Side-chain swaps in a minibinder against an Asgard histone

The target is a histone from the Asgard group of archaea, possibly one domain of a longer protein.

Target sequence: MSTKKTEKQLPLAPIEKMMKETTNMRISLSGSEMMRELLSEFLREVAKYAADLAEFAGRITIKDRDVLLAYKKIRGKQ

The site is mostly helical, with aromatic and aliphatic residues (Tyr49, Leu53, Phe56, Ala57, Leu69, Ala70) among charged ones (Asp52, Arg65, Asp66, Lys72, Lys73). Loops contribute Arg59, Lys77 and Gln78. The 85-residue binder meets it mainly through helices 1 and 4 and serves as the first working design.

Starting binder: SIGELIAKQVEKMIEIVKKFFDDREKFEGLKKVLLFLKDKLKNGEITLQEARKMLKKYLKKHFSPESDPFELVMYLMDTPIEIFQ

The two are predicted to dock like this:
């Protein structure tokens, strides 16, 4: 697959910091980069479902409940 | 007409429920109820409040009140519809 990733990325340092604080372990660069990719993918998927809920309500603003219900849908896929 | 606008909103609701439900059997059951309510609402045979009560009764029979599907459907039903904005 030839996908070019030239889009804005989540900051890597906060991700590493959170992983280190949670586990008290050393985090490799490749480990942090993989986590960033997975978080970005999850964020985009949640946002797409949350947008569907906002749009249904006639809003252009995604609200906290839209995000929560979208998250629950994705988590429920298991 | 107002009936047509409400029917369109119920059709959008069915589309969202289809996207959000993984269980095809439960979705098909709910879809049948939503289509029934759409027709009654379109024709003015029931009010939105009556449709909400009927839908909630169906949900209580087939889903746990704390379940994600139950929460979603009630959120959609209680969300202000386009015709009131």

All structures, and all gains and losses in binding, are computed rather than measured. Swaps always refer to the binder, and each variant is compared with the working design, the best so far.

Variant 1. Q9A+E71Q+L72M+L76I. Binder Gln9 hydrogen-bonds to the backbone of target Phe56, and both it and Leu76 pack on that residue. Binder Glu71 forms a salt bridge with target Lys72, while Leu72 grazes target Leu53. The variant is expected to be a weaker binder and has no reliable modelled placement. Removing a hydrogen-bonding side chain and a charge together may be responsible.

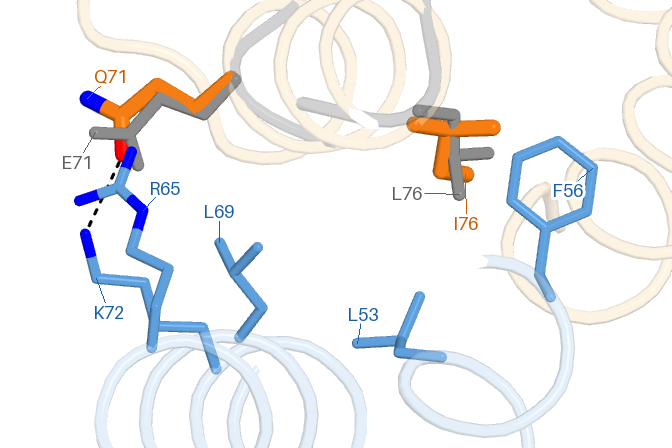
L76I and E71Q near target Leu53, Phe56 and Lys72, with old side chains gray, new ones orange and target residues blue. Here and below, any dashes link polar atoms that lie close in one sampled model; the discussion ignores those that don't recur across predictions.

Variant 2. Y75I+T79F. Binder Tyr75 lies against target Leu53, Arg65 and Leu69 and hydrogen-bonds to Arg59 and Asp66. Binder Thr79 rests on target Phe56 and Ala57. These swaps are predicted to weaken binding, and the pose becomes uncertain. Isoleucine cannot make tyrosine's hydrogen bonds, and phenylalanine may crowd position 79.

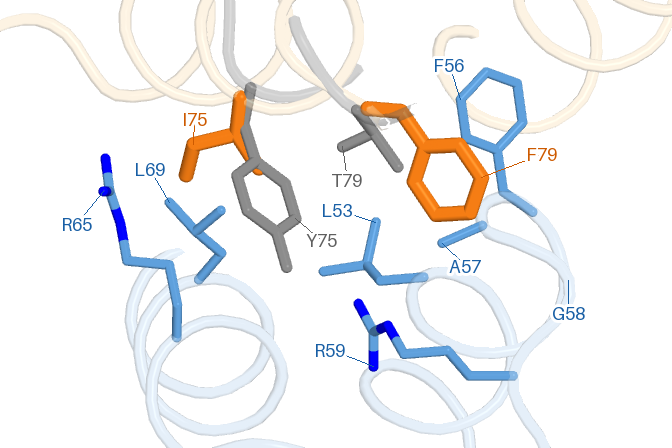
Y75I and T79F, overlaid on the earlier pose, near target Phe56, Ala57, Arg59 and Arg65.

Variant 3. F20H+D22R. Binder Phe20 packs against target Tyr49, Leu53 and Lys73, and binder Asp22 pairs with that lysine. A weaker binder is expected, with no well-defined arrangement on the target. Histidine offers less nonpolar surface, and arginine would bring like charges together.

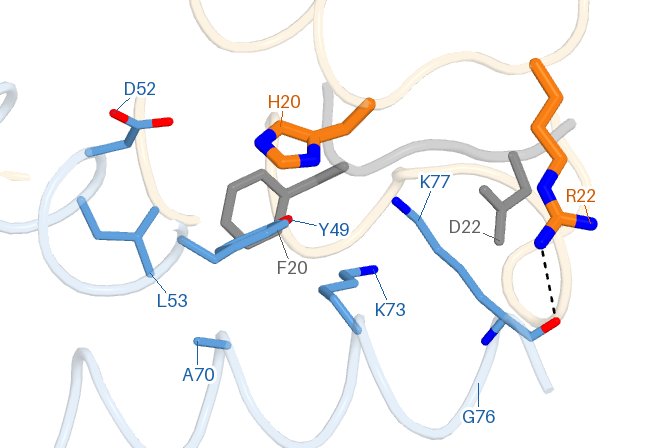
F20H and D22R beside target Tyr49, Leu53 and Lys73.

Variant 4. D22N+P80V. Binder Asp22, in a loop, forms a salt bridge with target Lys73, and Pro80 in helix 4 only brushes target Ala57. The pair is predicted to strengthen binding greatly and enters the working design. Asn22 hydrogen-bonds to target Lys73 and packs on Gln78, while Val80 reaches target Phe56. Binder Lys19, Pro69 and Ile83 gain packing on target Tyr49, Gln78 and Ala57, respectively. Replacing proline may regularize the helix, although either swap could account for the gain.

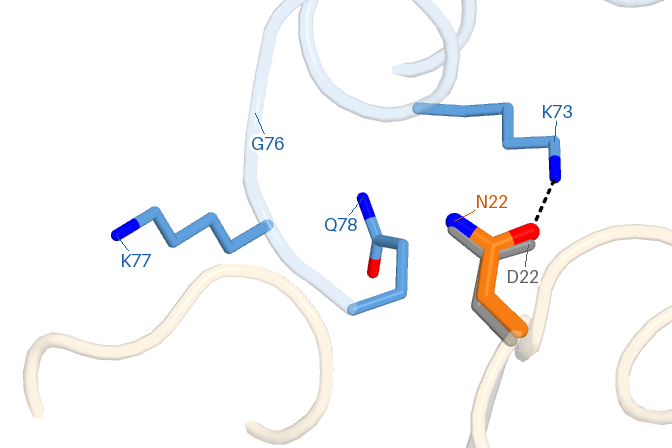
D22N beside target Lys73 and Gln78.

Variant 5. I16Q+N22I. Binder Ile16 in helix 1 contacts target Asp52 and Phe56, and binder Asn22 engages target Lys73 and Gln78. This variant is expected to be a much weaker binder. Its placement is unresolved, but putting an amide against an aromatic ring while removing a hydrogen-bonding one from the loop plausibly suits neither spot.

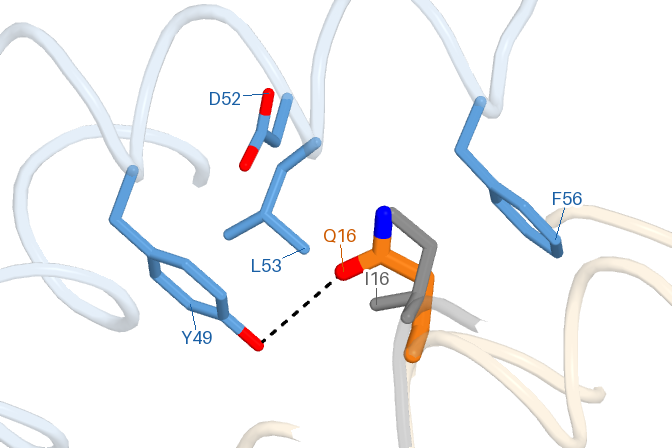
I16Q near target Asp52 and Phe56.

Variant 6. I16V+K42R+D68P+T79I. Binder Ile16 touches target Asp52 and Phe56, Asp68 touches target Lys72, and Thr79 touches target Phe56 and Ala57. Binder Lys42 in helix 2 has no steady partner. The set is predicted to strengthen binding, and all four swaps are carried forward. Val16 keeps only target Phe56, Pro68 adds target Gln78, and Arg42 stays clear of the interface. Ile79 keeps threonine's partners with a fully nonpolar side chain, probably a better match for them. Binder Tyr75 regains target Leu53, while Lys19 and Glu71 lose packing on target Tyr49 and Leu69.

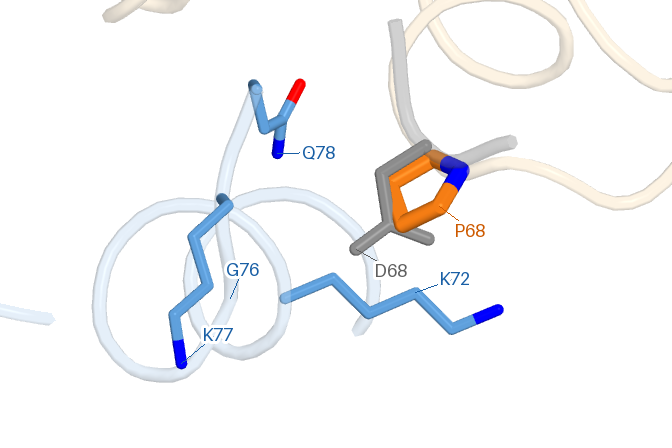
D68P beside target Lys72 and Gln78.

Variant 7. V16L+P69D+E71I+I79T. Binder Val16 and Ile79 both pack on target Phe56, the latter also on Ala57. Binder Pro69 skims target Gln78, and Glu71 pairs with target Lys72. Binding is predicted to weaken sharply, and no dependable pose emerges. Losing the salt bridge and making position 79 more polar are both plausible causes.

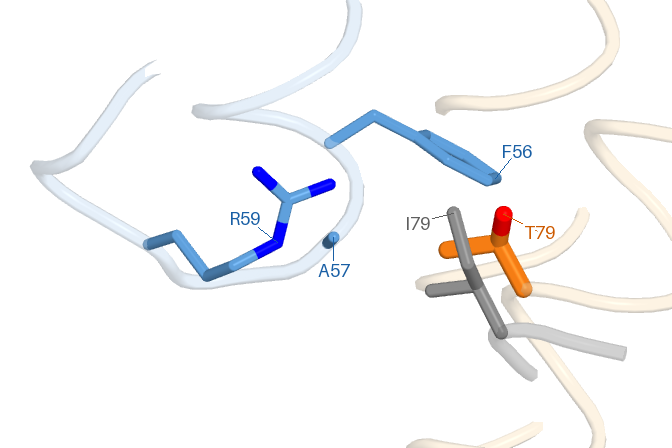
I79T near target Phe56 and Ala57.

Variant 8. P69K+L76F. Binder Pro69 lightly touches target Gln78, and Leu76 sits against target Phe56. The result is expected to be a much weaker binder, with an uncertain position on the target. Phenylalanine may not fit leucine's space, and the added lysine may be repelled by the target's basic end.

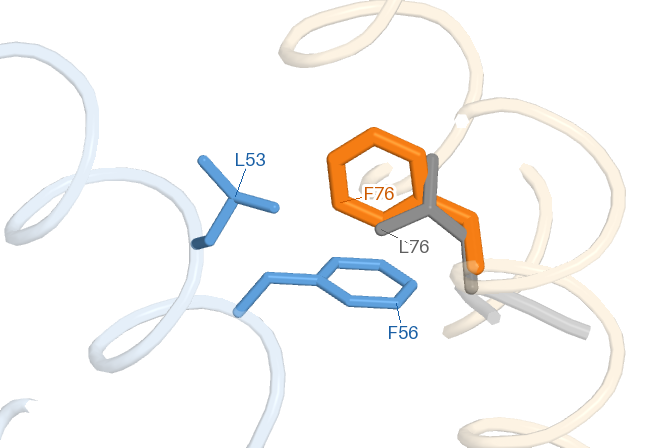
L76F beside target Leu53 and Phe56.

Variant 9. M13Y+V16L+V80Q+I83D. Binder Met13, Val16 and Val80 surround target Phe56, and Ile83 covers target Ala57. Together the swaps are predicted to weaken binding greatly. Tyr13 retains target Phe56 and Leu16 adds target Asp52 and Leu53, but Gln80 loses steady contact and Asp83 hardly reaches the surface. Binder Gln9 also loses its hydrogen bond. Larger residues in helix 1 apparently cannot offset polar ones in helix 4.

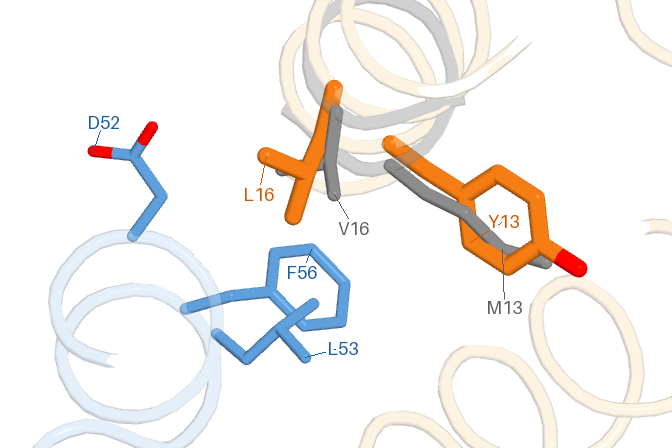
V16L and M13Y against target Asp52, Leu53 and Phe56.

Variant 10. Q9I+D23E. Binder Gln9 packs on target Phe56 and bonds to its backbone, while loop residue Asp23 shares a backbone-to-backbone hydrogen bond with target Gln78. The variant is expected to be a weaker binder. Ile9 preserves only the packing, and Glu23 makes just glancing contact. The two missing hydrogen bonds are the likely cost.

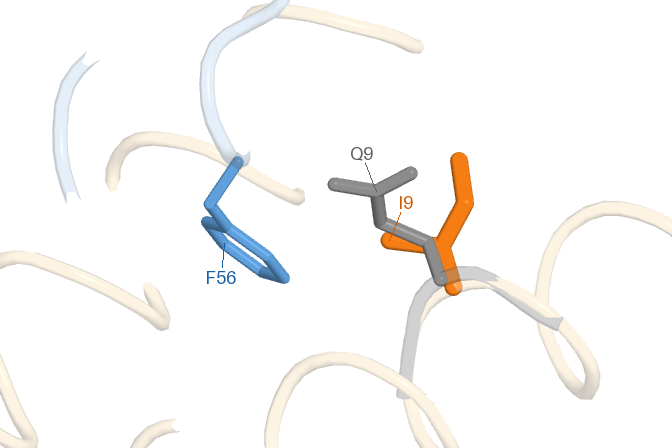
Q9I beside target Phe56.

Variant 11. E71D+L76K. In helix 4, binder Glu71 pairs with target Lys72 and Leu76 packs on target Phe56. A large loss of binding is predicted, and the complex cannot be modelled reliably. Aspartate keeps the negative charge, so suspicion falls more on lysine, which brings a charge to a nonpolar contact.

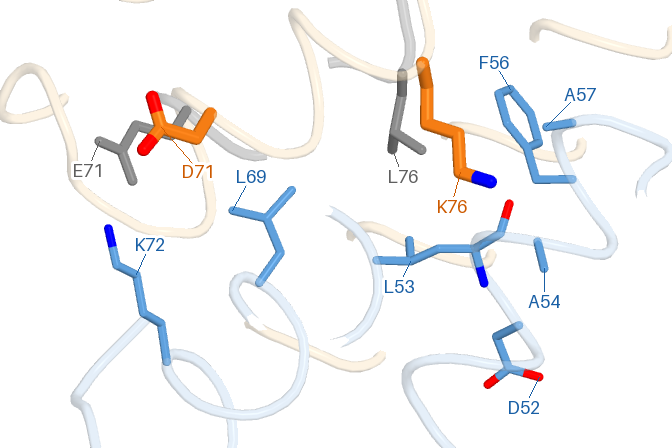
E71D and L76K, overlaid on the earlier pose, near target Leu53, Phe56 and Lys72.

Variant 12. Q9E+F20S+D23H+I79V. Binder Gln9 and Asp23 hydrogen-bond to the target backbone at Phe56 and Gln78. Binder Phe20 spans target Tyr49, Leu53 and Lys73, and Ile79 covers target Phe56 and Ala57. A much weaker binder is expected, with no settled pose. Serine and valine both remove nonpolar bulk, and glutamate probably cannot replace glutamine as a hydrogen-bond donor.

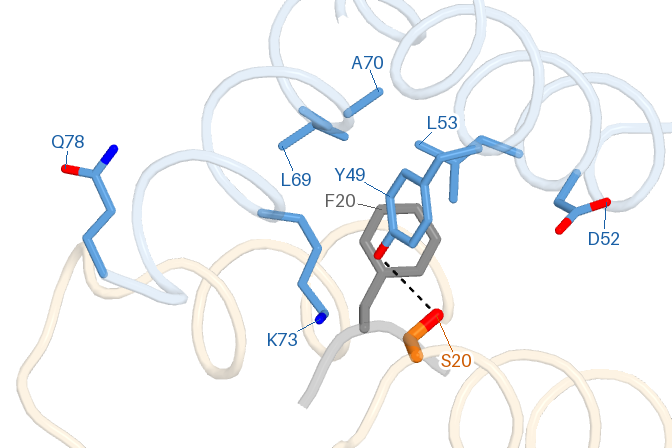
F20S near target Tyr49, Leu53 and Lys73.

Variant 13. F21D+P68E+L72Y+L76M. Binder Pro68 packs on target Lys72 and Gln78, and Leu76 on target Phe56. Binder Phe21 grazes target Gln78, as Leu72 does target Leu53 and Leu69. The combination is predicted to weaken binding greatly. Asp21 loses contact, Glu68 trades target Gln78 for Lys73, and Tyr72 only brushes target Leu69. Met76 adds target Leu53, and binder Glu71 gains packing on target Lys72. These mixed changes do not clearly explain so large a loss.

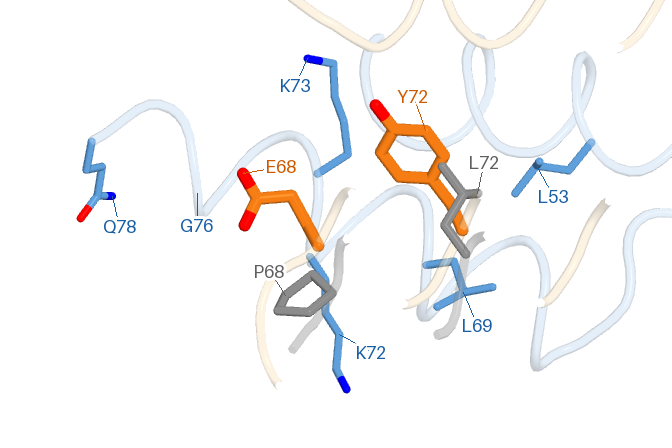
P68E and L72Y near target Leu69, Lys72 and Lys73.

Variant 14. K12P+K19N. In helix 1, binder Lys12 lies on target Phe56. Binder Lys19 forms a salt bridge with target Asp52 and, through its backbone, a hydrogen bond to target Lys73. This is expected to be a much weaker binder. Pro12 still touches target Phe56 and binder Leu72 gains target Leu53, but Asn19 keeps neither polar link. Proline may also distort the helix.

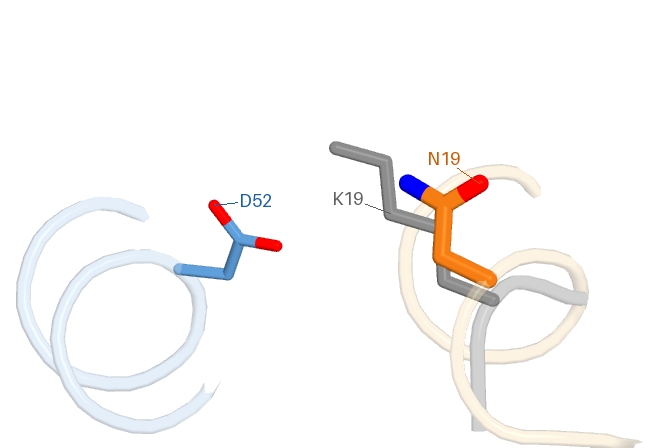
K19N beside target Asp52.

Variant 15. F21L+P68L+I83L+F84H. Binder Phe21 skims target Gln78, Pro68 packs on target Lys72 and Gln78, and Ile83 on target Ala57. Binder Phe84 has no steady partner. The swaps are predicted to strengthen binding, and all join the working design. Leu68 extends over target Leu69, Lys72, Lys73 and Gln78, while the other three keep their predecessors' contact patterns. The backbones of binder Phe20 and Asn22 now hydrogen-bond to target Gln78, and binder Lys19 regains target Tyr49. Leucine probably suits the lysines' hydrocarbon stems, though its contribution is not isolated.

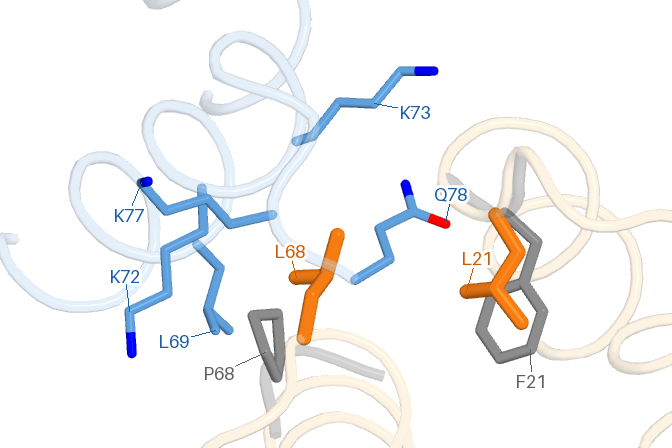
P68L and F21L near target Leu69, Lys72, Lys73 and Gln78.

Variant 16. L21Y+E71A. Binder Leu21 is marginally in contact with target Gln78, and Glu71 pairs with target Lys72. Binding is predicted to weaken. Tyr21 has no lasting contact, and Ala71 merely brushes target Arg65 and Leu69. Besides the salt bridge, the hydrogen bonds from binder Phe20 and Asn22 to target Gln78 and Lys73 disappear, suggesting that the loop shifts.

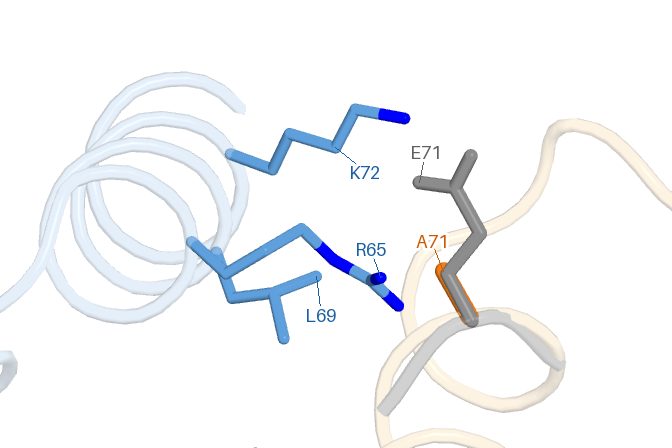
E71A near target Arg65, Leu69 and Lys72.

Variant 17. K19A+E66R+E71D+L83F. Binder Lys19 packs on target Tyr49 and Asp52, forming a salt bridge with the latter. Binder Glu66 grazes target Lys72, Glu71 pairs with it, and Leu83 covers target Ala57. The variant is expected to be a weaker binder. Asp71 and Phe83 preserve their contacts, and the Arg66 backbone bonds to target Lys72. However, Ala19 loses the salt bridge and binder Gln9 leaves target Phe56, which points to a looser helix 1.

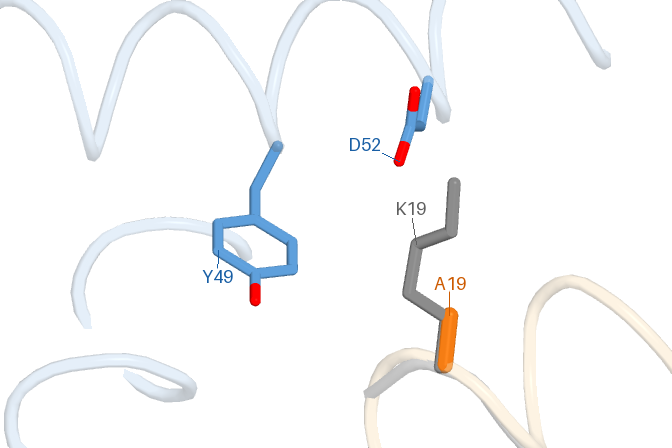
K19A beside target Tyr49 and Asp52.

Variant 18. N22D+L68D+I79T+L83Q. Binder Asn22 bonds to target Lys73 and Gln78, Leu68 covers target Leu69, Lys72, Lys73 and Gln78, and Ile79 and Leu83 lie around target Ala57. The set is predicted to weaken binding greatly. Binder Asp22, Asp68 and Glu71 gain salt bridges to target Lys73, Arg75 and Arg65, respectively. Gln83 bonds to the target backbone, and Thr79 keeps its partners. Yet Asp68 packs only on target Lys72, binder Tyr75 loses target Leu53, and binder Phe20 loses its hydrogen bond. Exposed polar contacts appear to be a poor exchange for nonpolar packing.

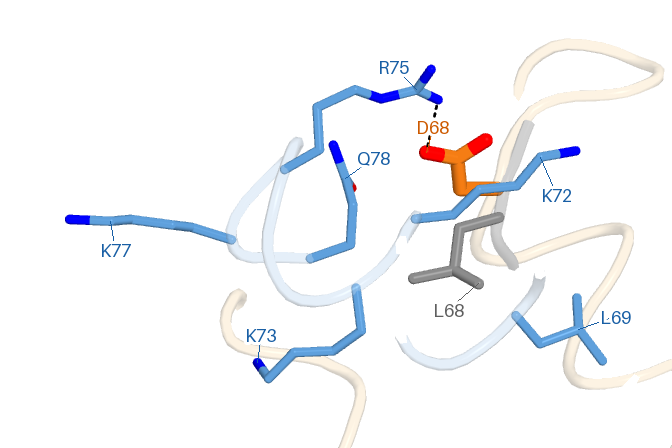
L68D among target Leu69, Lys72, Lys73 and Arg75.

Variant 19. P69Y+Y75W. Binder Pro69 packs on target Gln78. Binder Tyr75 lies on target Leu53, Arg65 and Leu69 and hydrogen-bonds to Arg59 and Asp66. A much weaker binder is expected. Both new rings keep the packing, but Trp75 makes neither hydrogen bond. Binder Glu71 gains target Arg65 and Leu69, whereas binder Lys19 loses target Tyr49, and Phe20 and Asn22 lose their backbone bonds to target Gln78. The missing hydroxyl and a displaced loop may both contribute.

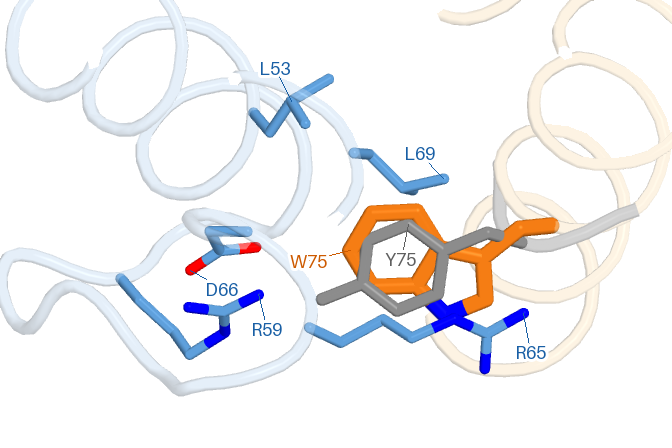
Y75W among target Leu53, Arg59, Arg65, Asp66 and Leu69.

The best design overall is variant 15, which carries I16V+F21L+D22N+K42R+D68L+T79I+P80V+I83L+F84H relative to the start. It is expected to be a much stronger binder than the starting design, and its interface is modelled with confidence.

Final binder: SIGELIAKQVEKMIEVVKKFLNDREKFEGLKKVLLFLKDKLRNGEITLQEARKMLKKYLKKHFSPESLPFELVMYLMDIVIELHQ

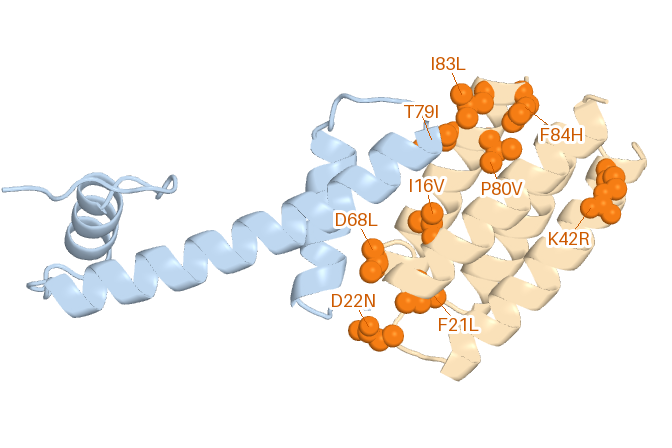
The final complex, with the target pale blue, the binder pale orange and side chains that differ from the start as orange spheres.

Because swaps always came in groups, preferences at single positions remain inferences. The predictions favor enclosing target Phe56 and Ala57 with moderately sized nonpolar side chains: binder Met13, Val16, Leu76, Ile79, Val80 and Leu83, helped by the stem of Lys12. They also favor binder Phe20 over target Tyr49 and Leu53, and binder Leu68 along target Leu69, Lys72 and Lys73.

The favored polar contacts are specific. Binder Tyr75 combines packing with hydrogen bonds to target Arg59 and Asp66, and binder Gln9 bonds to the backbone of target Phe56. Binder Lys19 and Glu71 pair with target Asp52 and Lys72, while neutral Asn22 and its loop hold target Lys73 and Gln78. The predictions disfavor removing these links, placing polar residues or larger rings around target Phe56, putting proline within binder helix 1, and giving up nonpolar packing for extra salt bridges.